Redesigning a minibinder against a four-helix bundle from Echinicola jeungdonensis

The helical face of this four-helix bundle protein from Echinicola jeungdonensis poses a mixed chemical problem. Aromatic and aliphatic side chains lie among lysines, glutamates and an arginine, so a binder has to cover greasy surface while accommodating charges of both signs. The starting design is a 90-residue minibinder that lays its first helix along this face, with further contacts chiefly from its fourth. All structures and outcomes here are computed predictions, not laboratory measurements.

Target sequence, possibly one domain of the protein: MNTFKTQYYIDLKVWKRSIFLAKDIYVLTANFPNEERFGLTSQLGRASVSIAEGAERRSVKDLKRFLDISYRSLCELENQLCLSNLSKLIGKEKFQSLEIEINEIQKMSYALMNSIKTEK

Starting binder: MSRKPALKFFKAMMLAGLDEIEVEIALKKKDPTAEKINKDMFEALEELDDDPDESIKKLRKLFKKFKKKFGNDPDYQEAIEIIEEAFKLV

Here is the predicted structure of the unmutated complex.
Amino acid sequence: MNTFKTQYYIDLKVWKRSIFLAKDIYVLTANFPNEERFGLTSQLGRASVSIAEGAERRSVKDLKRFLDISYRSLCELENQLCLSNLSKLIGKEKFQSLEIEINEIQKMSYALMNSIKTEK
Amino acid sequence: MSRKPALKFFKAMMLAGLDEIEVEIALKKKDPTAEKINKDMFEALEELDDDPDESIKKLRKLFKKFKKKFGNDPDYQEAIEIIEEAFKLV
């Protein structure tokens, strides 16, 4: 397997998991009370949509841009999900499962970003 | 979910599924029928921003054709699941 195909597989996995996580979080916010429409719902929604918009890119150049956007948006999602749990808008088990997935995607994204920087 | 975000997630999820099929074609099978249908699905998806209803209609027909021929192939099941989830949004 050549280096291009190996890189493509890694990109696809990060890409897929980021999109599905973002979609799940966006759908989750539809259940929040209207009182949160301009607060947590809006913040989680914007970060989730940013990931989907970044994922519309497929070139290697756009991969680095997607990874940067995704990583930043995942940090924001984690912060806002933590606040959502503390505000009792989501349960502890749901928050922990989302946090685990966010951290896994961030680990893969970081490893992928490092492979791009060190590749000859 | 309102239509505009739904279309954005639909497009992103369709791209992920079609990319998965493209990878399976390249690494394992290289079936020309699978390749043709997948290429046609990519082309139909490019129309989504301009004419979402027509794009979705073409994609449903092409995906049904793909499932009829390859729906029992274990190598494509993850991609098929992704695409089925995407269609739930539209």

Every substitution is in the binder. Each design is made from the best one so far, the incumbent, and compared with it.

The first design is A16V, in the first helix, where the alanine only grazes target L12 and I19. Relative to the start, predicted binding improves. The valine rests against target W15 and K16, although binder E22 loses its salt bridge to target R58. The two added methyl groups probably reach surface that alanine leaves uncovered. A16V becomes the incumbent.

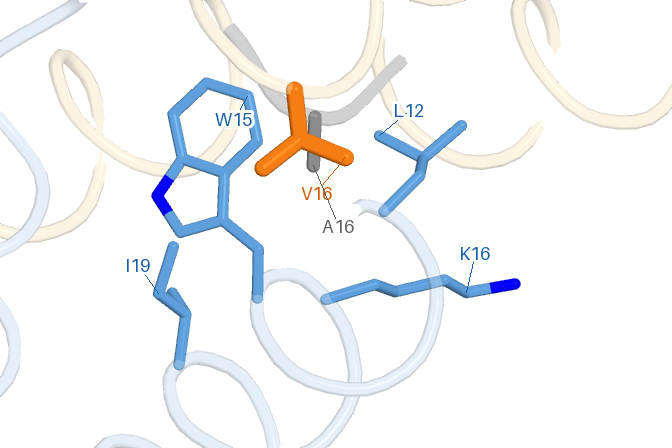
A16V with target L12, W15, K16 and I19, showing the old side chain in gray, the new one in orange and target residues in blue. Only one of the repeated predictions is pictured each time, with dashes for its possible hydrogen bonds; a bond that most other predictions lack is treated as absent in the text.

Farther along that helix, L27F replaces a leucine that lies against target K5. The computed call is that binding is flat. The ring touches target F4 as well as K5, and binder E22 regains its salt bridge, but these extra contacts bring no net benefit. The incumbent stays.

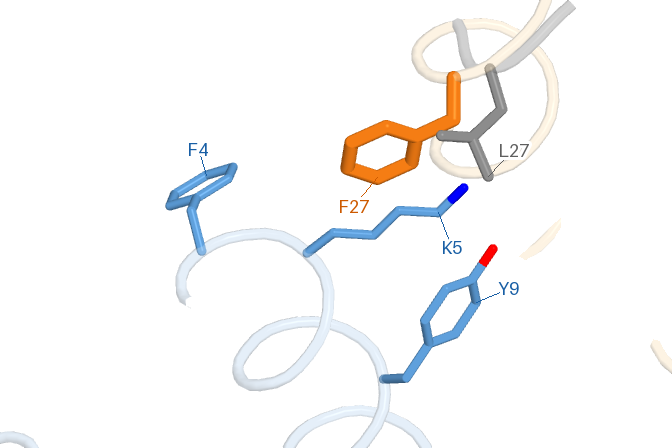
L27F with target F4, K5 and Y9.

A12I/L27A changes an alanine nestled against target I19 and A52, together with the leucine beside target K5. After these substitutions, the predicted affinity is far lower, and the binder has no dependable placement. Isoleucine may be too bulky for the space at position 12, but the shortening of L27 could also contribute. The pair is discarded.

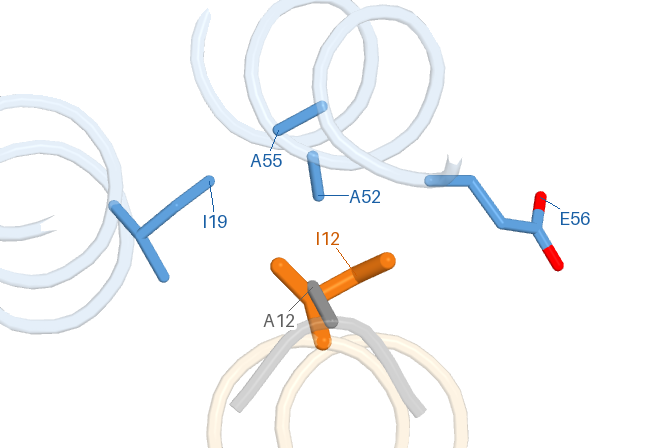
A12I with target I19, A52, A55 and E56.

L27V puts a shorter, branched side chain in place of the leucine that meets target K5. Modeling suggests that the binder retains about the same affinity. Valine still reaches K5, so this contact apparently does not need leucine's full length. The incumbent keeps L27.

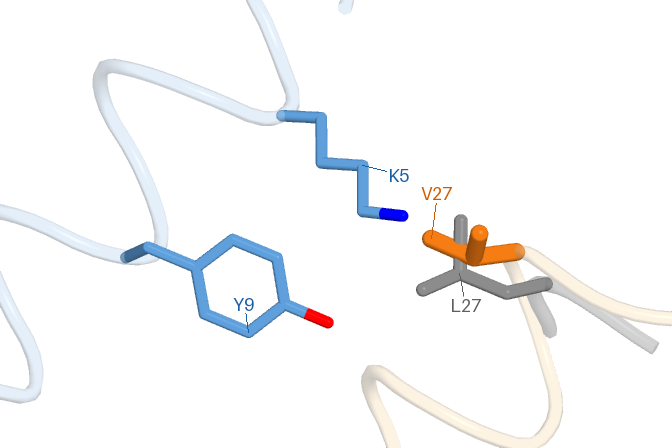
L27V with target K5 and Y9.

F9W enlarges a first-helix phenylalanine surrounded by target A22, K23, Y26, S48, V49 and A52. Predicted binding deteriorates sharply, and no reliable bound arrangement emerges. Those residues form a pocket between two target helices, and tryptophan's double ring is probably too large for it. F9 stays.

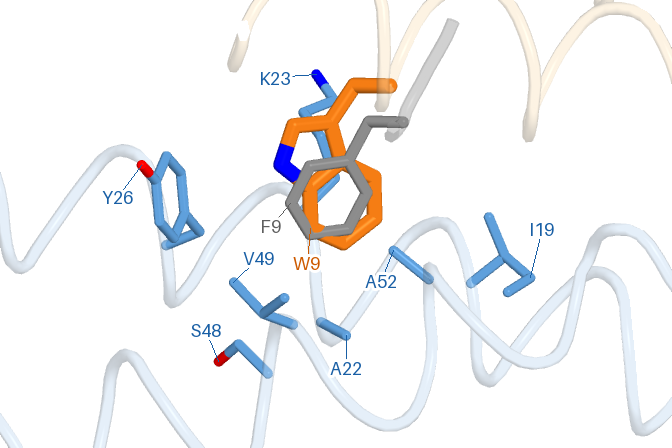
F9W with target I19, A22, K23, Y26, S48, V49 and A52.

D19Q/L89V alters two helices. In the first, D19 touches target W15 and forms a salt bridge with R58; in the fourth, L89 leans on target K23. Here the prediction is that binding is up. Q19 hydrogen-bonds to the backbone of target R57, V89 only brushes K23, and binder V23 gains contact with target Y9. A longer, neutral amide may suit this partly aromatic spot, though the credit cannot be divided between the substitutions. Both enter the incumbent.

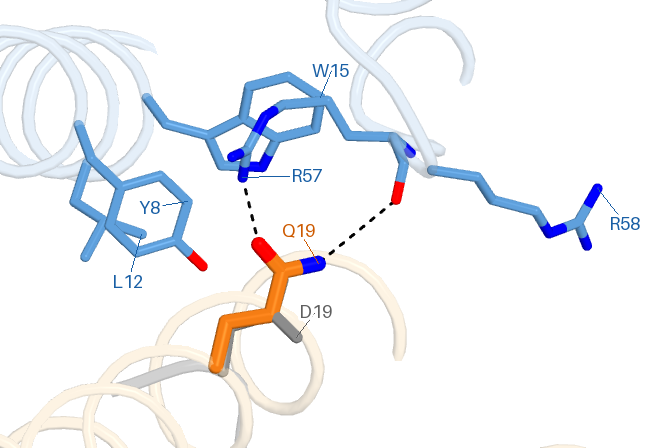
D19Q with target Y8, L12, W15, R57 and R58.

A26E adds a negative charge at a first-helix position with no consistent target contact. With this substitution, the expected affinity is higher. The glutamate makes only light contact with target K5, but opposite charges attract without tight packing, which may explain the gain. E26 is carried forward.

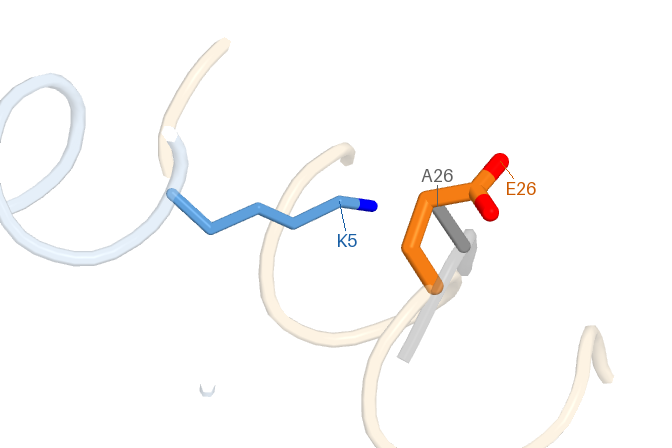
A26E with target K5.

F9L puts an aliphatic side chain in the pocket lined by target A22, K23, Y26, S48, V49 and A52. Modeling suggests that the binder loses much of its affinity, and its position on the target becomes uncertain. Leucine is hydrophobic but smaller and not flat. Taken with tryptophan, it suggests that the pocket selects for shape as well as greasiness. The incumbent stands.

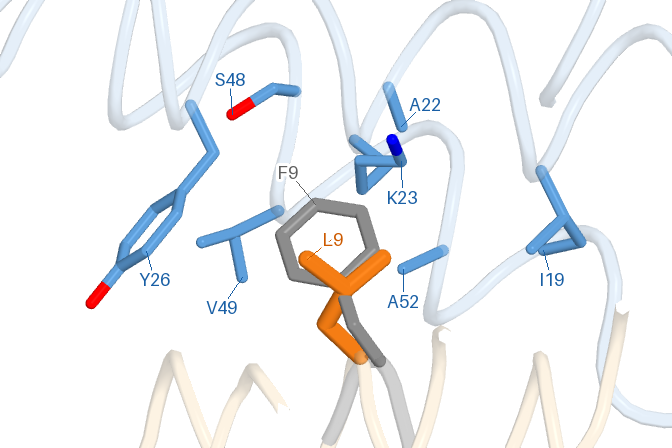
F9L with target I19, A22, K23, Y26, S48, V49 and A52.

L27F now returns on the updated incumbent, where the leucine lies against target M1. Computed binding deteriorates. The ring meets target F4, K5 and Y8, while binder M13 loses contact with target I19. A substitution that was neutral earlier is now costly, perhaps because the intervening changes alter how the helix sits. More contacts need not mean a better fit, and L27 stays.

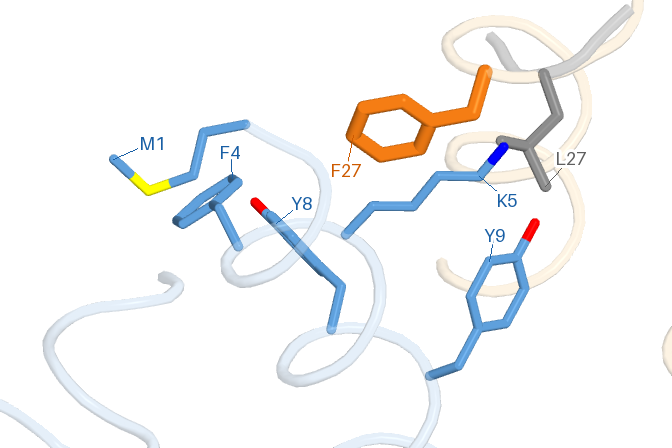
L27F with target M1, F4, K5, Y8 and Y9.

A12S adds a hydroxyl to the alanine that sits against target I19 and A52. The modeled call is that binding is far down. Serine still touches I19 and hydrogen-bonds to the backbone of A52, but binder F9 loses target V49 and binder Q19 loses the hydrogen bond it makes to target R58 in the incumbent. The new bond probably fails to repay the cost of putting a polar group in a snug, nonpolar space. A12 is kept.

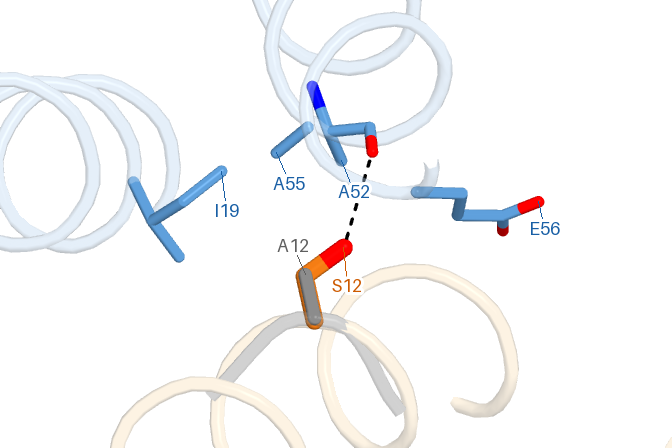
A12S with target I19, A52, A55 and E56.

K11R/Q19D changes two first-helix residues: K11 forms a salt bridge with target E56, and Q19 touches target L12 and hydrogen-bonds to R58. After the pair, predicted affinity is lower. R11 makes no lasting contact, and D19 keeps L12 but does not engage R58. Either lost polar link could be responsible, and preserving a charge evidently does not guarantee preserving a salt bridge. Neither substitution is kept.

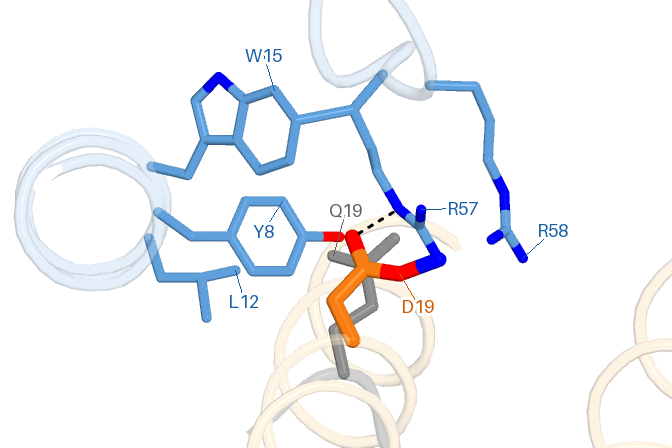
Q19D with target Y8, L12, W15, R57 and R58.

L15M swaps a first-helix leucine lying against target E56 for an unbranched side chain. Modeling suggests that the binder loses affinity. Methionine contacts target R58 instead, so the compact leucine may be better at covering the nonpolar stem of E56. The incumbent is unchanged.

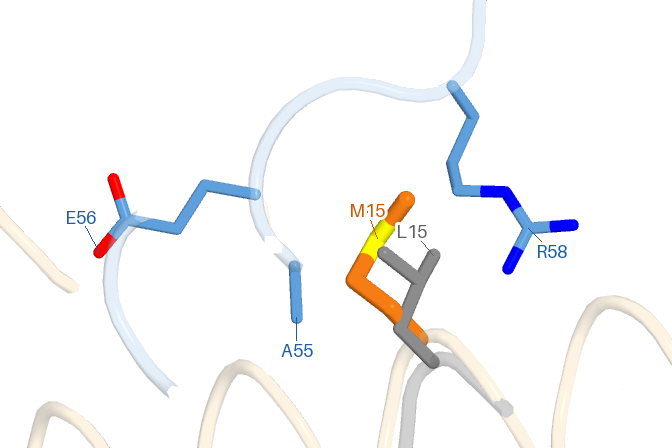
L15M with target A55, E56 and R58.

Q19Y replaces the glutamine that touches target L12 and hydrogen-bonds to R58. Against the incumbent, predicted binding deteriorates. Tyrosine merely skims target Y8, L12 and R58, and the hydrogen bond is gone. The rigid ring seems unable to place its polar tip as the flexible amide does. Q19 remains.

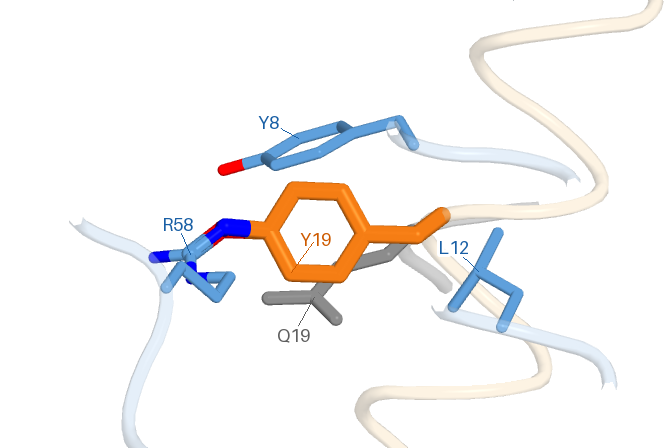
Q19Y with target Y8, L12 and R58.

F9N/E22D changes the phenylalanine in the pocket by target Y26 and A52, along with a glutamate that lightly touches target Y8. The computed verdict is that binding is steeply down, with no trustworthy model of the complex. A small polar residue in the pocket is the likely cause, given the other results at position 9, though E22D is not tested alone. Both are dropped.

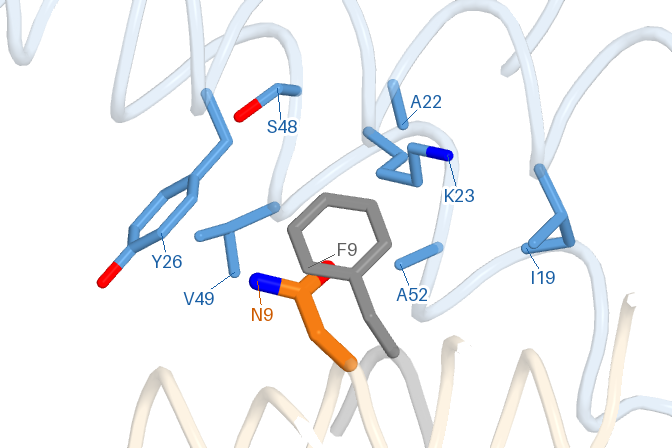
F9N with target I19, A22, K23, Y26, S48, V49 and A52.

M13L alters a first-helix methionine that lies across target I19 and F20. After this substitution, the expected affinity is lower. Leucine touches the same two residues, and an unfavorable approach of binder D49 to target E56 even disappears, so the contacts do not explain the loss. M13 stays.

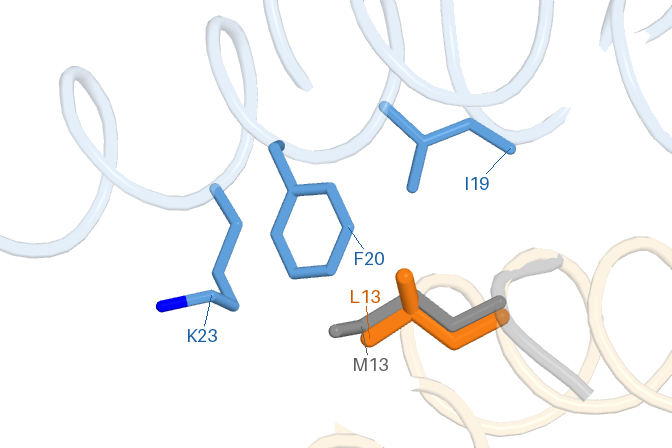
M13L with target I19, F20 and K23.

E78Q/E85D moves to the fourth helix, where E78 forms salt bridges with target K13 and K16, and E85 rests on target F20. Modeling suggests a large loss of affinity. Q78 has only glancing contact with K16, whereas D85 still meets F20. Removing the charge that pairs with the lysines is the likeliest cause, although the shorter D85 may share the blame. Both glutamates are retained.

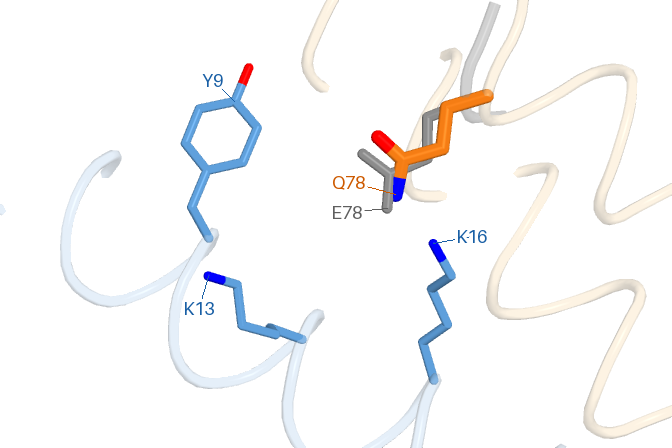
E78Q with target Y9, K13 and K16.

M1Y/L15H replaces the binder's N-terminal methionine, in a loop against target Y26, and the leucine against target E56. Predicted binding deteriorates greatly. Y1 finds no stable partner, H15 just grazes target A55 and R58, and binder Q19 loses its hydrogen bond. Two nonpolar contacts vanish together, and their separate costs are unknown. The incumbent holds.

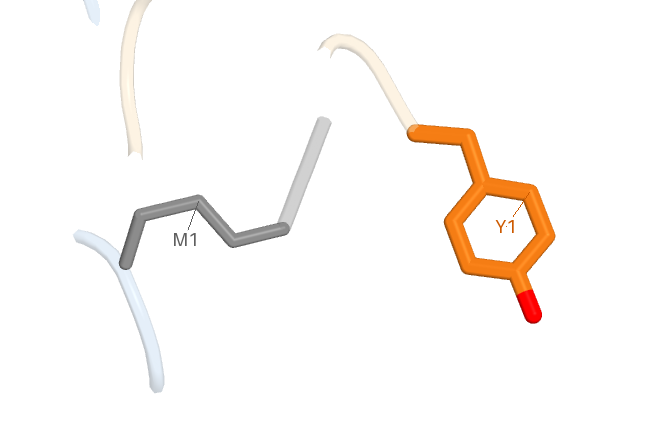
M1Y, with the old binder laid onto the new pose and no target residue close enough to be drawn.

E26K reverses the charge of the glutamate that brushes target K5. The prediction is that binding is down. The lysine has no persistent target contact, and binder Q19 again loses its bond to target R58. Since glutamate outperforms both alanine and lysine here, attraction to K5 is a consistent explanation. E26 stays.

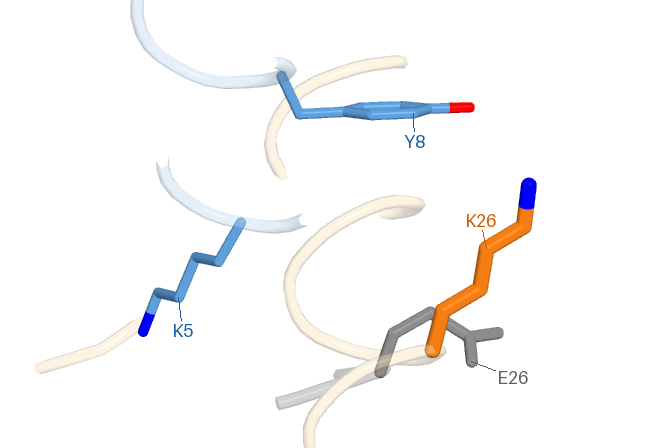
E26K with target K5 and Y8.

E20Q/E24D changes two first-helix glutamates: E20 lightly touches target L12, and E24 has no regular partner on the target. After these substitutions, the computed affinity is higher. Q20 grazes target Y9 and L12, while D24 remains unengaged. Removing a charge beside nonpolar surface may help, but such faint contacts do not settle the reason, and neither substitution is isolated. Both enter the incumbent.

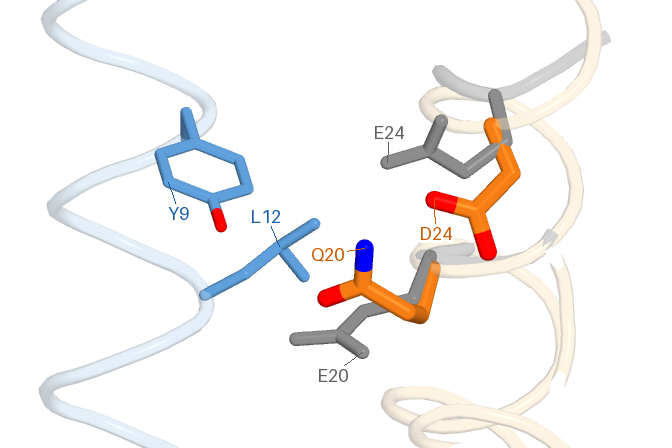
E20Q/E24D with target Y9 and L12.

This design is the best overall, carrying A16V/D19Q/E20Q/E24D/A26E/L89V. It is predicted to bind far better than the start, with a confidently modeled interface in which binder E26 forms a salt bridge with target K5.

Final binder: MSRKPALKFFKAMMLVGLQQIEVDIELKKKDPTAEKINKDMFEALEELDDDPDESIKKLRKLFKKFKKKFGNDPDYQEAIEIIEEAFKVV

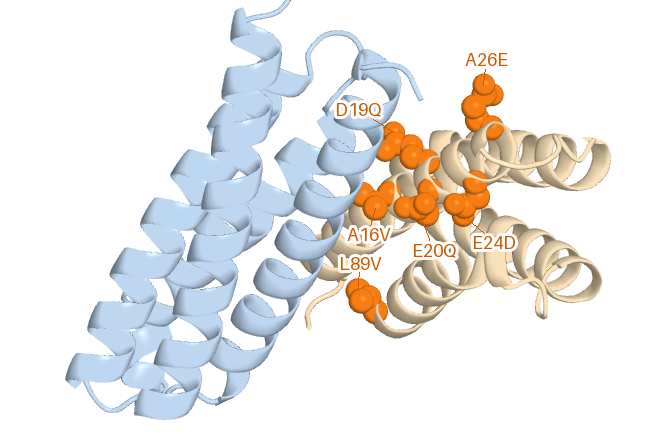
The final complex, with the target in pale blue, the binder in pale orange and the side chains that differ from the start as orange spheres.

The predictions favor a closely fitted nonpolar center on the binder's first helix. That means phenylalanine at position 9 for the pocket by target Y26 and A52, alanine at 12 against target I19 and A52, and methionine at 13 across target I19 and F20. Leucine suits position 15 beside target E56, and valine suits 16 near target L12 and K16. Position 27 is more forgiving, but gains nothing from a ring.

Around that center, the predictions favor well-placed charges and amides: an acid at binder position 26 for target K5, glutamate at 78 for target K13 and K16, lysine at 11 for target E56, and glutamine at 19 for target R58. The support for K11 and E78, as for Q20, D24 and V89, comes only from paired substitutions. The changes to avoid, on these predictions, are resizing the ring at 9, adding polarity or probably bulk at 12, putting tyrosine at 19, and removing or reversing the acids that face the target's lysines.